Editing a minibinder against CheW

The target is chemotaxis protein CheW from an Oscillospiraceae bacterium.

Target sequence: MEENTTQAILQASDDLSNRFLTFGIDGAVYGISLTNVLEIIGIQDITAVPNVPQHIKGLINLRGKVVPVIDTRLKMGKEERDYDSLTCIIVIDIQDMHIGLIVDRVEEVISIDLEHAAVPPKAGMEDKQFLSSVVERDNHTVLNIDLEKFMADDLRQY

Starting binder: MSLAEFERREGPGQLRQLRWLADQAKRYAAEDPDSEEAKAYMAILEELGREEGFSEEFREILAELEREQ

Folding the sequences together gives this model.
């Protein structure tokens, strides 16, 4: 399970357009394009940065690189929760920056047929305008995130 | 080394993050160098300059960014 997730990311790096890493936030399952995923790590000590939005938890030192880390729950307007052994940081590459997203847990890598994925309905999802698609999978819904939209305000800071 | 060389070696995101930190430290120090914010940003820059795993070249770049306007 853990081995398959890591190996799938490594093996899928060459054909990523329809592959998504899924993760949990507040009982819902979200997906992000594997084209943006660099690695998945466990929670680490975070150096707080003052006078920034609450969802920007601070910085981590990842093998000599400075990586800002964002609490995805707080960015979505949800309540903060304590981190535990399932909590992960998904390190993404977006607009030539490496940014860590704290998530409740990582689920799996899935393949999505984007041509047949549903477009999120505006009604009932006005507070989730960062979604690119909604896919039914097995026994649950996967809410795919448009990372450019999701991260827009944070990327303007740099 | 030059800022351009650093950017090629470490990536543009690393330079943007360091520049942002230096700018924040300068901004708060100009307003009130004894504020908690000014002290915190200066402590972050000092730790980055001393932290093992960062090269002398990294420290030189950090110092150069702190001097820029």
């Amino acid at each position: 399970m853990e081995e398959n997730t890591t190996q799938a990311i490594l093996q899928a790096s060459d054909d990523l357009s329809n592959r998504f890493l899924t993760f949990g936030i507040d009982g819902a399952v979200y997906g992000i394009s594997l084209t943006n995923v660099l690695e998945i790590i466990g929670i680490q000590d975070i150096t707080a940065v003052p006078n920034v939005p609450q969802h920007i938890k601070g910085l981590i030192n990842l093998r000599g690189k400075v990586v800002p880390v964002i609490d995805t729950r707080l960015k979505m307007g949800k309540e903060e929760r304590d981190y535990d052994s399932l909590t992960c940081i998904i390190v993404i590459d977006i607009q030539d920056m490496h940014i860590g997203l704290i998530v409740d847990r990582v689920e799996e890598v899935i393949s999505i047929d984007l041509e047949h994925a549903a477009v999120p309905p505006k009604a009932g999802m006005e507070d989730k305008q960062f979604l690119s698609s909604v896919v039914e999978r097995d026994n649950h819904t996967v809410l795919n995130i448009d990372l450019e939209k999701f991260m827009a305000d944070d990327l303007r800071q740099y | 080394m030059s800022l351009a060389e650093f950017e090629r070696r470490e990536g543009p995101g690393q330079l943007r993050q360091l520049r942002w930190l230096a700018d924040q430290a300068k901004r708060y120090a100009a307003e009130d160098p004894d504020s908690e914010e000014a002290k915190a940003y200066m402590a972050i820059l000092e730790e980055l300059g001393r932290e093992e795993g960062f090269s002398e070249e990294f420290r030189e770049i950090l110092a150069e960014l702190e001097r820029e306007q």

All structures and changes in binding described here come from prediction, not measurement.

1. Q: Binder Gln17, in helix 2, lies against target Val66 and Tyr158 and hydrogen-bonds to the latter. What does Gln17Leu do? A: It is expected to help, and becomes the best design so far. Leucine gives up the hydrogen bond and rests on target Val66 and Pro68. This greasy patch probably suits a hydrocarbon better than an amide.

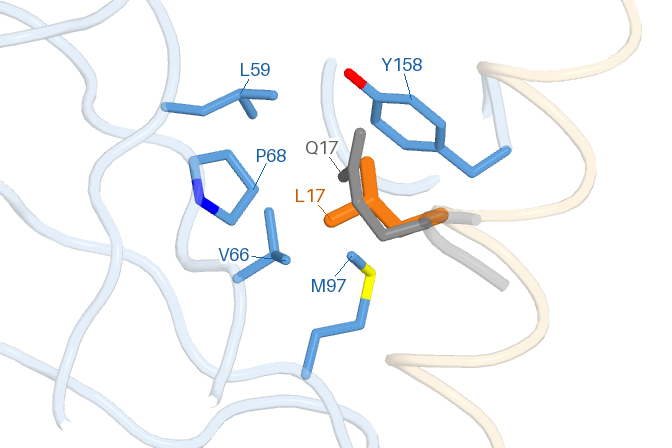
Gln17Leu beside target Val66, Pro68 and Tyr158, with the old side chain gray, the new one orange and target residues blue. The close-ups each come from a single predicted structure, whose polar contacts are dashed; only those that persist from model to model count as bonds in the text.

2. Q: Binder Met42 and Glu47 in helix 3 and Phe58 in helix 4 make no lasting target contact. How does Met42Arg + Glu47Gln + Phe58Leu fare? A: The trio is expected to help and is carried forward. Only Gln47 reaches the target, grazing Thr47, so the contacts offer little explanation.

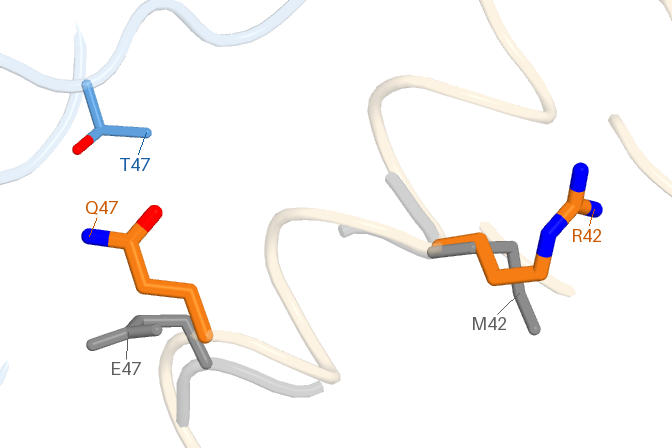
Glu47Gln and Met42Arg, with target Thr47.

3. Q: Binder Ala22 in helix 2 and Glu57 and Leu65 in helix 4 also lack steady target contacts. What about Ala22Tyr + Glu57Ser + Leu65Phe? A: This variant is expected to help, so all three edits stay. None of the new residues engages the target. The effect may lie within the binder's own fold.

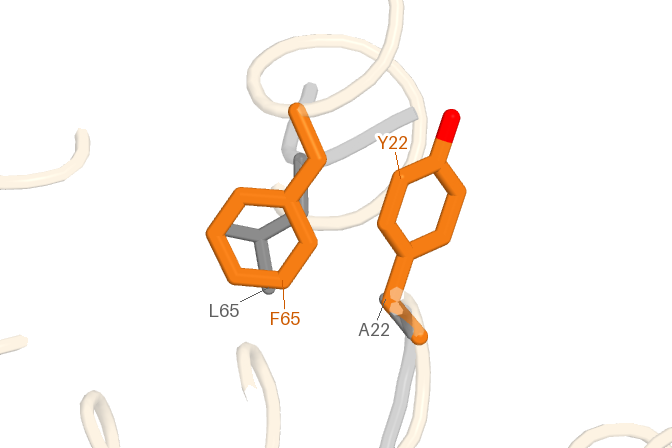
Ala22Tyr and Leu65Phe, with no target residue near enough to draw.

4. Q: In binder helix 2, Pro12 rests on target Asp96 and Leu18 brushes Val66. What follows from Pro12Phe + Leu18Tyr? A: The pair is expected to hurt badly and is dropped. Tyr18 leans on target Val66, but Phe12 loses Asp96, and binder Arg16 trades target Gln95 and Met97 for backbone bonds to Leu155 and Tyr158. Either bulky ring could be disturbing how the helix sits.

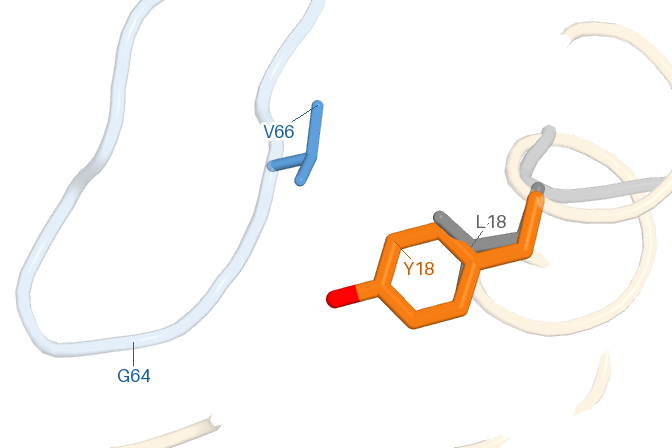
Leu18Tyr, with target Gly64 and Val66.

5. Q: Binder Arg16 hydrogen-bonds to the backbone of target Gln95 and lies along Met97 and Tyr158. How does Arg16Gly compare? A: It is expected to hurt, and arginine stays. Glycine keeps none of these contacts, and binder Trp20 slips off target Val52. Losing the long side chain probably loosens this edge of the interface, and glycine also tends to destabilize helices.

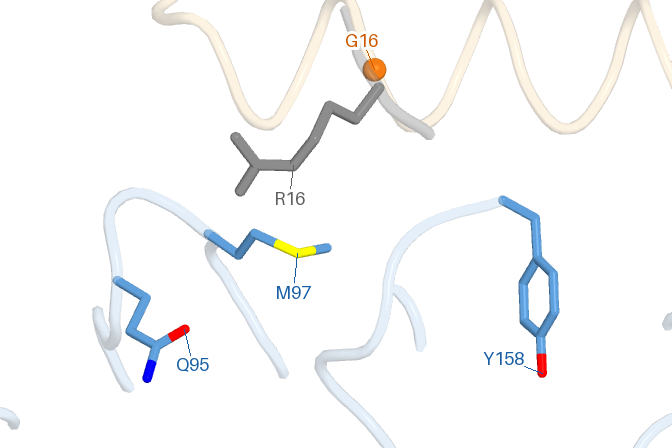
Arg16Gly, with target Gln95, Met97 and Tyr158.

6. Q: Binder Leu18 skims target Val66, while Ala40 in helix 3 sits against target Pro50. What comes of Leu18Pro + Ala40Ile? A: This variant is expected to hurt severely and is discarded. The binder can no longer be placed reliably on the target. Proline may break helix 2, or isoleucine may crowd the space alanine fitted; the two effects cannot be separated.

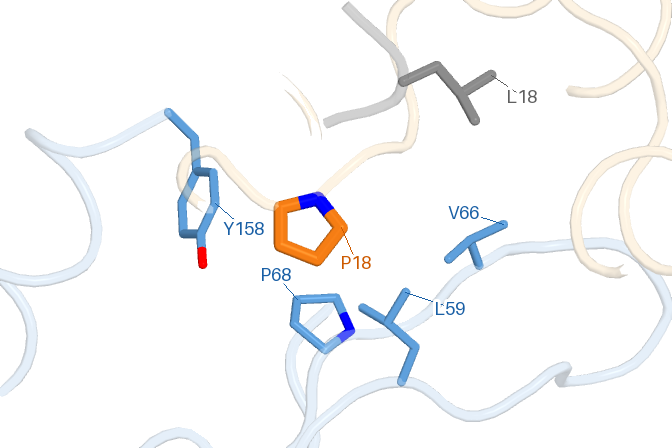
Leu18Pro laid onto the earlier design's pose, with target Leu59, Val66, Pro68 and Tyr158.

7. Q: In the best design so far, binder Leu17 touches target Val66, Pro68 and Tyr158, and Glu37 in helix 3 grazes Pro50 and Asn51. What does Leu17Phe + Glu37Asn do? A: The pair is expected to hurt and is not kept. Phe17 additionally reaches target Leu59, and Asn37 remains peripheral. However, binder Glu10 and Glu51 lose hydrogen bonds to target Lys65 and Asn61, respectively. The ring may be too large, though the second edit could also contribute.

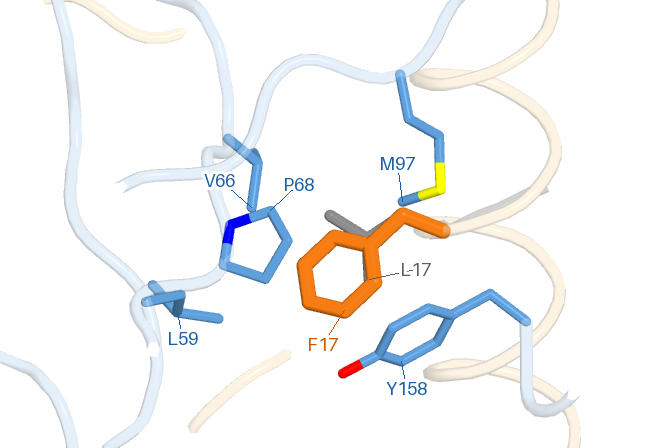
Leu17Phe, with target Leu59, Val66, Pro68, Met97 and Tyr158.

8. Q: Binder Leu48, in helix 3, presses against target Val66. What happens with its isomer, in Leu48Ile? A: The edit is expected to help and joins the best design so far. Ile48 still meets Val66, but the following binder loop now engages: Gly53 and Ser55 form backbone hydrogen bonds with target Gly64, and Phe54 settles on Asn61. The altered branching probably lets the loop fit more closely, outweighing losses that include the salt bridge from binder Glu10 to target Lys65.

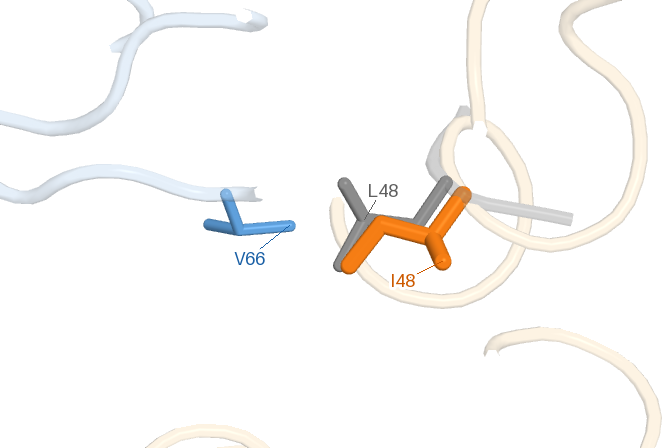
Leu48Ile, with target Val66.

9. Q: Binder Phe54, in that loop, covers target Asn61, Lys65 and Val66. What is the effect of Phe54Ala? A: It is expected to hurt, so phenylalanine remains. Alanine only brushes target Gly64, and the backbone bonds from binder Gly53 and Ser55 to that residue vanish. The ring seems both to bury target surface and to hold the loop in place.

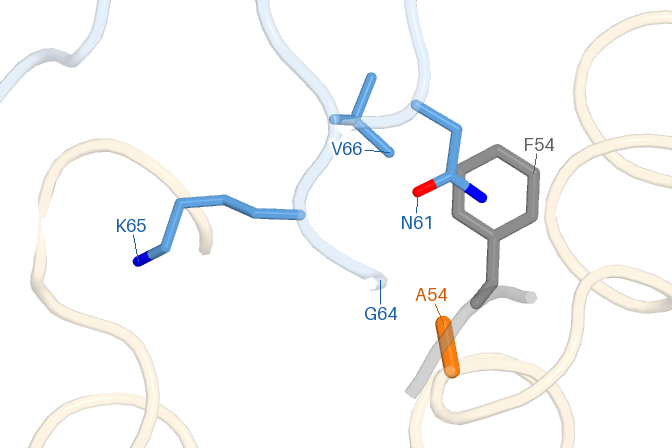
Phe54Ala, with target Asn61, Gly64, Lys65 and Val66.

10. Q: Binder Tyr41, in helix 3, lies over target Val49 and Pro50 and hydrogen-bonds to the Pro50 backbone. How does Tyr41Trp fare? A: The swap is expected to hurt and is set aside. Tryptophan touches both residues but lacks the hydrogen bond, and binder Trp20 loses target Val49. Tyrosine probably offers a better-sized ring, with its hydroxyl placed to reach the backbone.

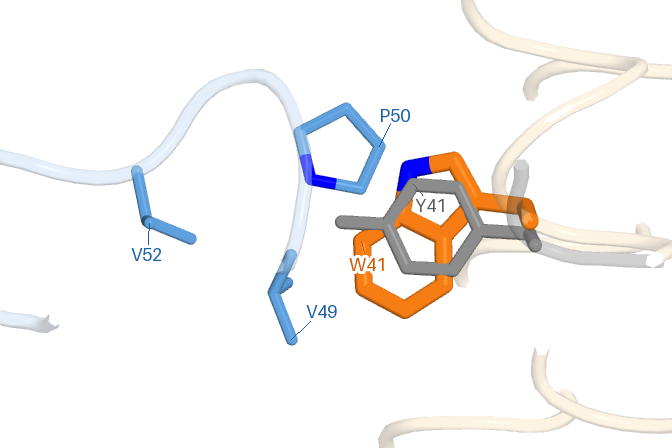
Tyr41Trp, with target Val49, Pro50 and Val52.

11. Q: Binder Glu10, in helix 1, has a backbone hydrogen bond with target Lys65. Binder Leu17 meets target Val66, Pro68 and Tyr158, and Leu21 meets Leu59. What about Glu10Asp + Leu17Gly + Leu21Glu? A: These edits are expected to hurt greatly, and none is kept. No trustworthy binding arrangement emerges. Removing one leucine and putting a charge in place of the other plausibly ruins the hydrophobic center, though no edit is tested alone.

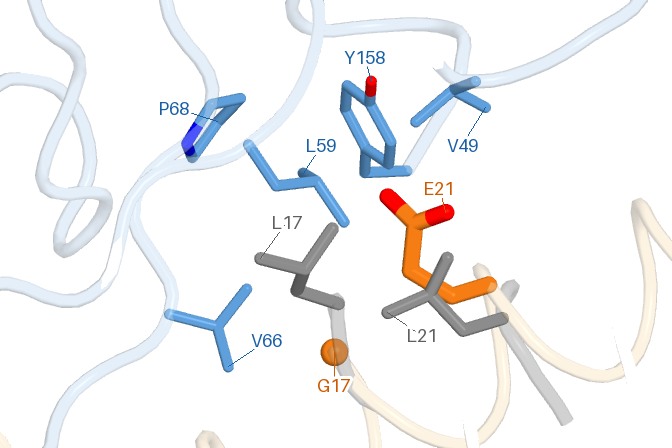
Leu17Gly and Leu21Glu laid onto the earlier design's pose, with target Val49, Leu59, Val66, Pro68 and Tyr158.

12. Q: Binder Gly49 in helix 3 and Glu51 in the following loop currently hold no steady target contact. What does Gly49Lys + Glu51Asp bring? A: The pair is expected to help, giving a new best design so far. Lys49 stays clear of the target, Asp51 just reaches target Asn61, and binder Gly53 loses its bond to target Gly64. These contacts do not explain the gain, although replacing a helical glycine may steady the binder.

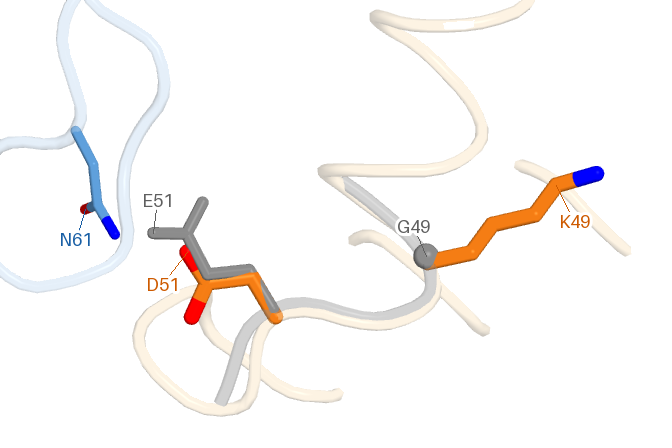
Glu51Asp and Gly49Lys, with target Asn61.

13. Q: In binder helix 2, Gln14 lies against target Lys65 and hydrogen-bonds to the Val66 backbone, Leu21 contacts Leu59, and Tyr28 hydrogen-bonds to Asn51. How does Gln14Leu + Leu21Ile + Tyr28Phe compare? A: This variant is expected to hurt and is left behind. Leu14 and Phe28 still touch the target but lose their hydrogen bonds, while Ile21 only skims target Leu59 and Val66. Lost polar links, looser packing or both could be responsible.

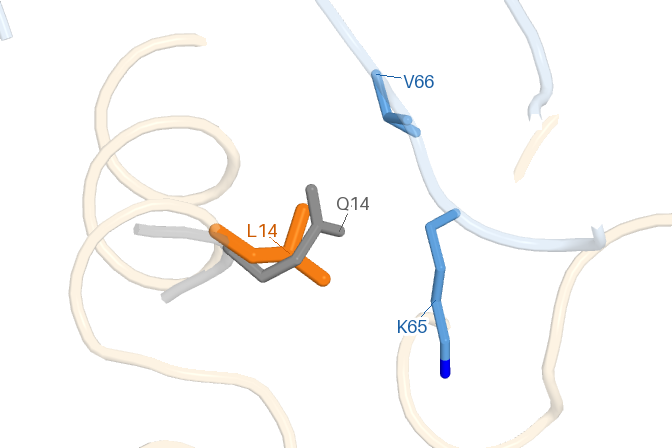
Gln14Leu, with target Lys65 and Val66.

14. Q: Binder Ile44, in helix 3, rests on target Val49, and Phe54 spans target Asn61, Lys65 and Val66. What results from Ile44Val + Phe54Ile? A: The combination is expected to hurt substantially and is dropped. Val44 loses Val49 and merely grazes target Thr47, Ala48 and Leu59. Ile54 retains only Asn61. Both smaller side chains probably leave gaps, in keeping with the result for Phe54Ala.

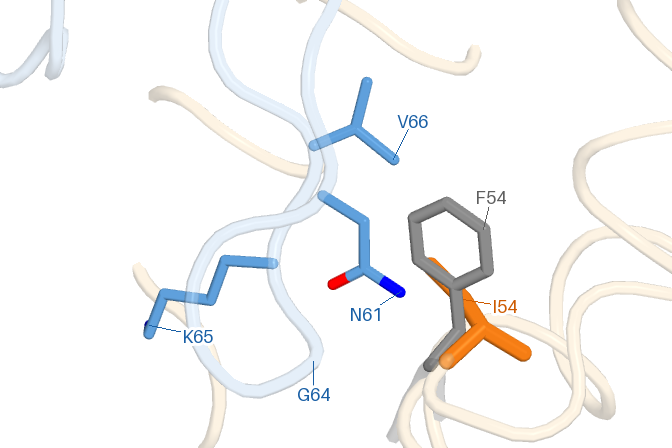
Phe54Ile, with target Asn61, Gly64, Lys65 and Val66.

15. Q: Binder Gln14 touches target Lys65 and bonds to the Val66 backbone. What does Gln14Trp do on its own? A: It is expected to hurt a great deal, so glutamine stays. Tryptophan keeps a hydrogen bond to that backbone and lies against both residues. Yet binder Glu10, Gly53 and Ser55 lose hydrogen bonds to target Lys65, Asn61 and Gly64, respectively. The bulky ring likely displaces its neighbors at a cost its own contacts cannot repay.

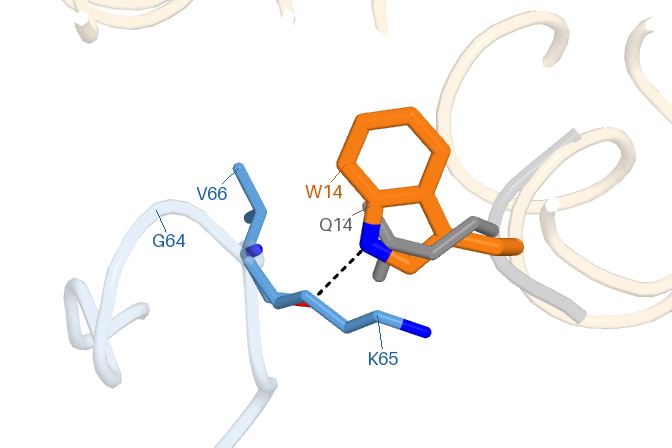
Gln14Trp, with target Gly64, Lys65 and Val66.

16. Q: Binder Leu17 sits on target Val66 and Pro68, and Leu18 lightly touches Val66. How does Leu17Lys + Leu18Val fare? A: The pair is expected to hurt heavily and is not adopted. Lys17 hydrogen-bonds to the backbone of target Val66 and His98 and lies along Pro68, Met97 and Tyr158, while Val18 loses contact. The binder's loop also gives up some of its hold on target Gly64 and Lys65. Burying a charge in a greasy patch may be costly, and valine may weaken the helix.

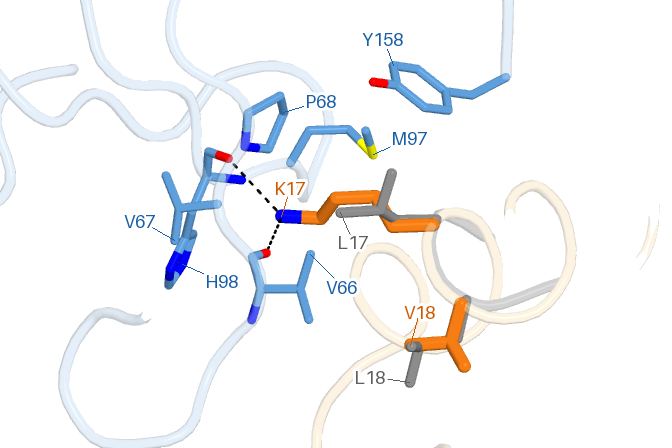
Leu17Lys and Leu18Val, with target Val66, Pro68, Met97, His98 and Tyr158.

The best design overall is variant 12, which carries Gln17Leu + Ala22Tyr + Met42Arg + Glu47Gln + Leu48Ile + Gly49Lys + Glu51Asp + Glu57Ser + Phe58Leu + Leu65Phe. It is predicted to bind far better than the starting binder, and its interface is modelled with confidence.

Final binder: MSLAEFERREGPGQLRLLRWLYDQAKRYAAEDPDSEEAKAYRAILEQIKRDEGFSESLREILAEFEREQ

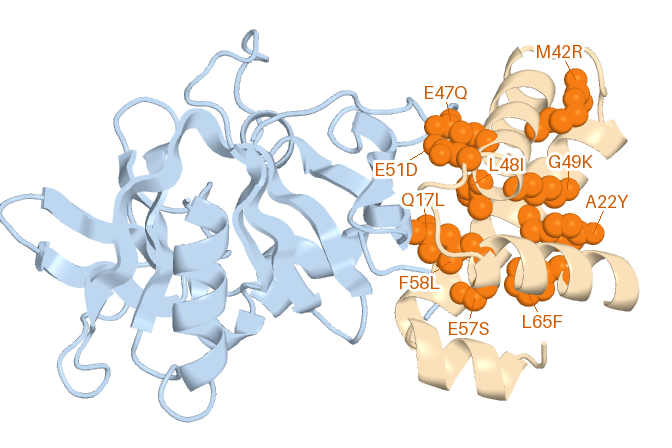
The final complex, with the target pale blue, the binder pale orange and side chains that differ from the start as orange spheres.

For this target, the predictions favor medium-sized hydrophobic side chains over the strand surface formed by Leu59, Val66 and Pro68, supplied by binder Leu17, Leu21 and Ile48. Binder Trp20, Ala40, Tyr41 and Ile44 cover the target's Val49 and Pro50 loop, with tyrosine preferred to tryptophan at 41. The ring of binder Phe54 is favored against target Asn61, Lys65 and Val66.

Around this center, the predictions favor hydrogen bonds to the target's backbone: binder Gln14 to Val66, Arg16 to Gln95, Tyr41 to Pro50 and Ser55 to Gly64. They disfavor great bulk at binder position 14 and removing the long arm at 16 or the ring at 54. With less certainty, because the edits came in groups, they also argue against charges at 17 or 21, a smaller side chain at 44 and replacing Leu18.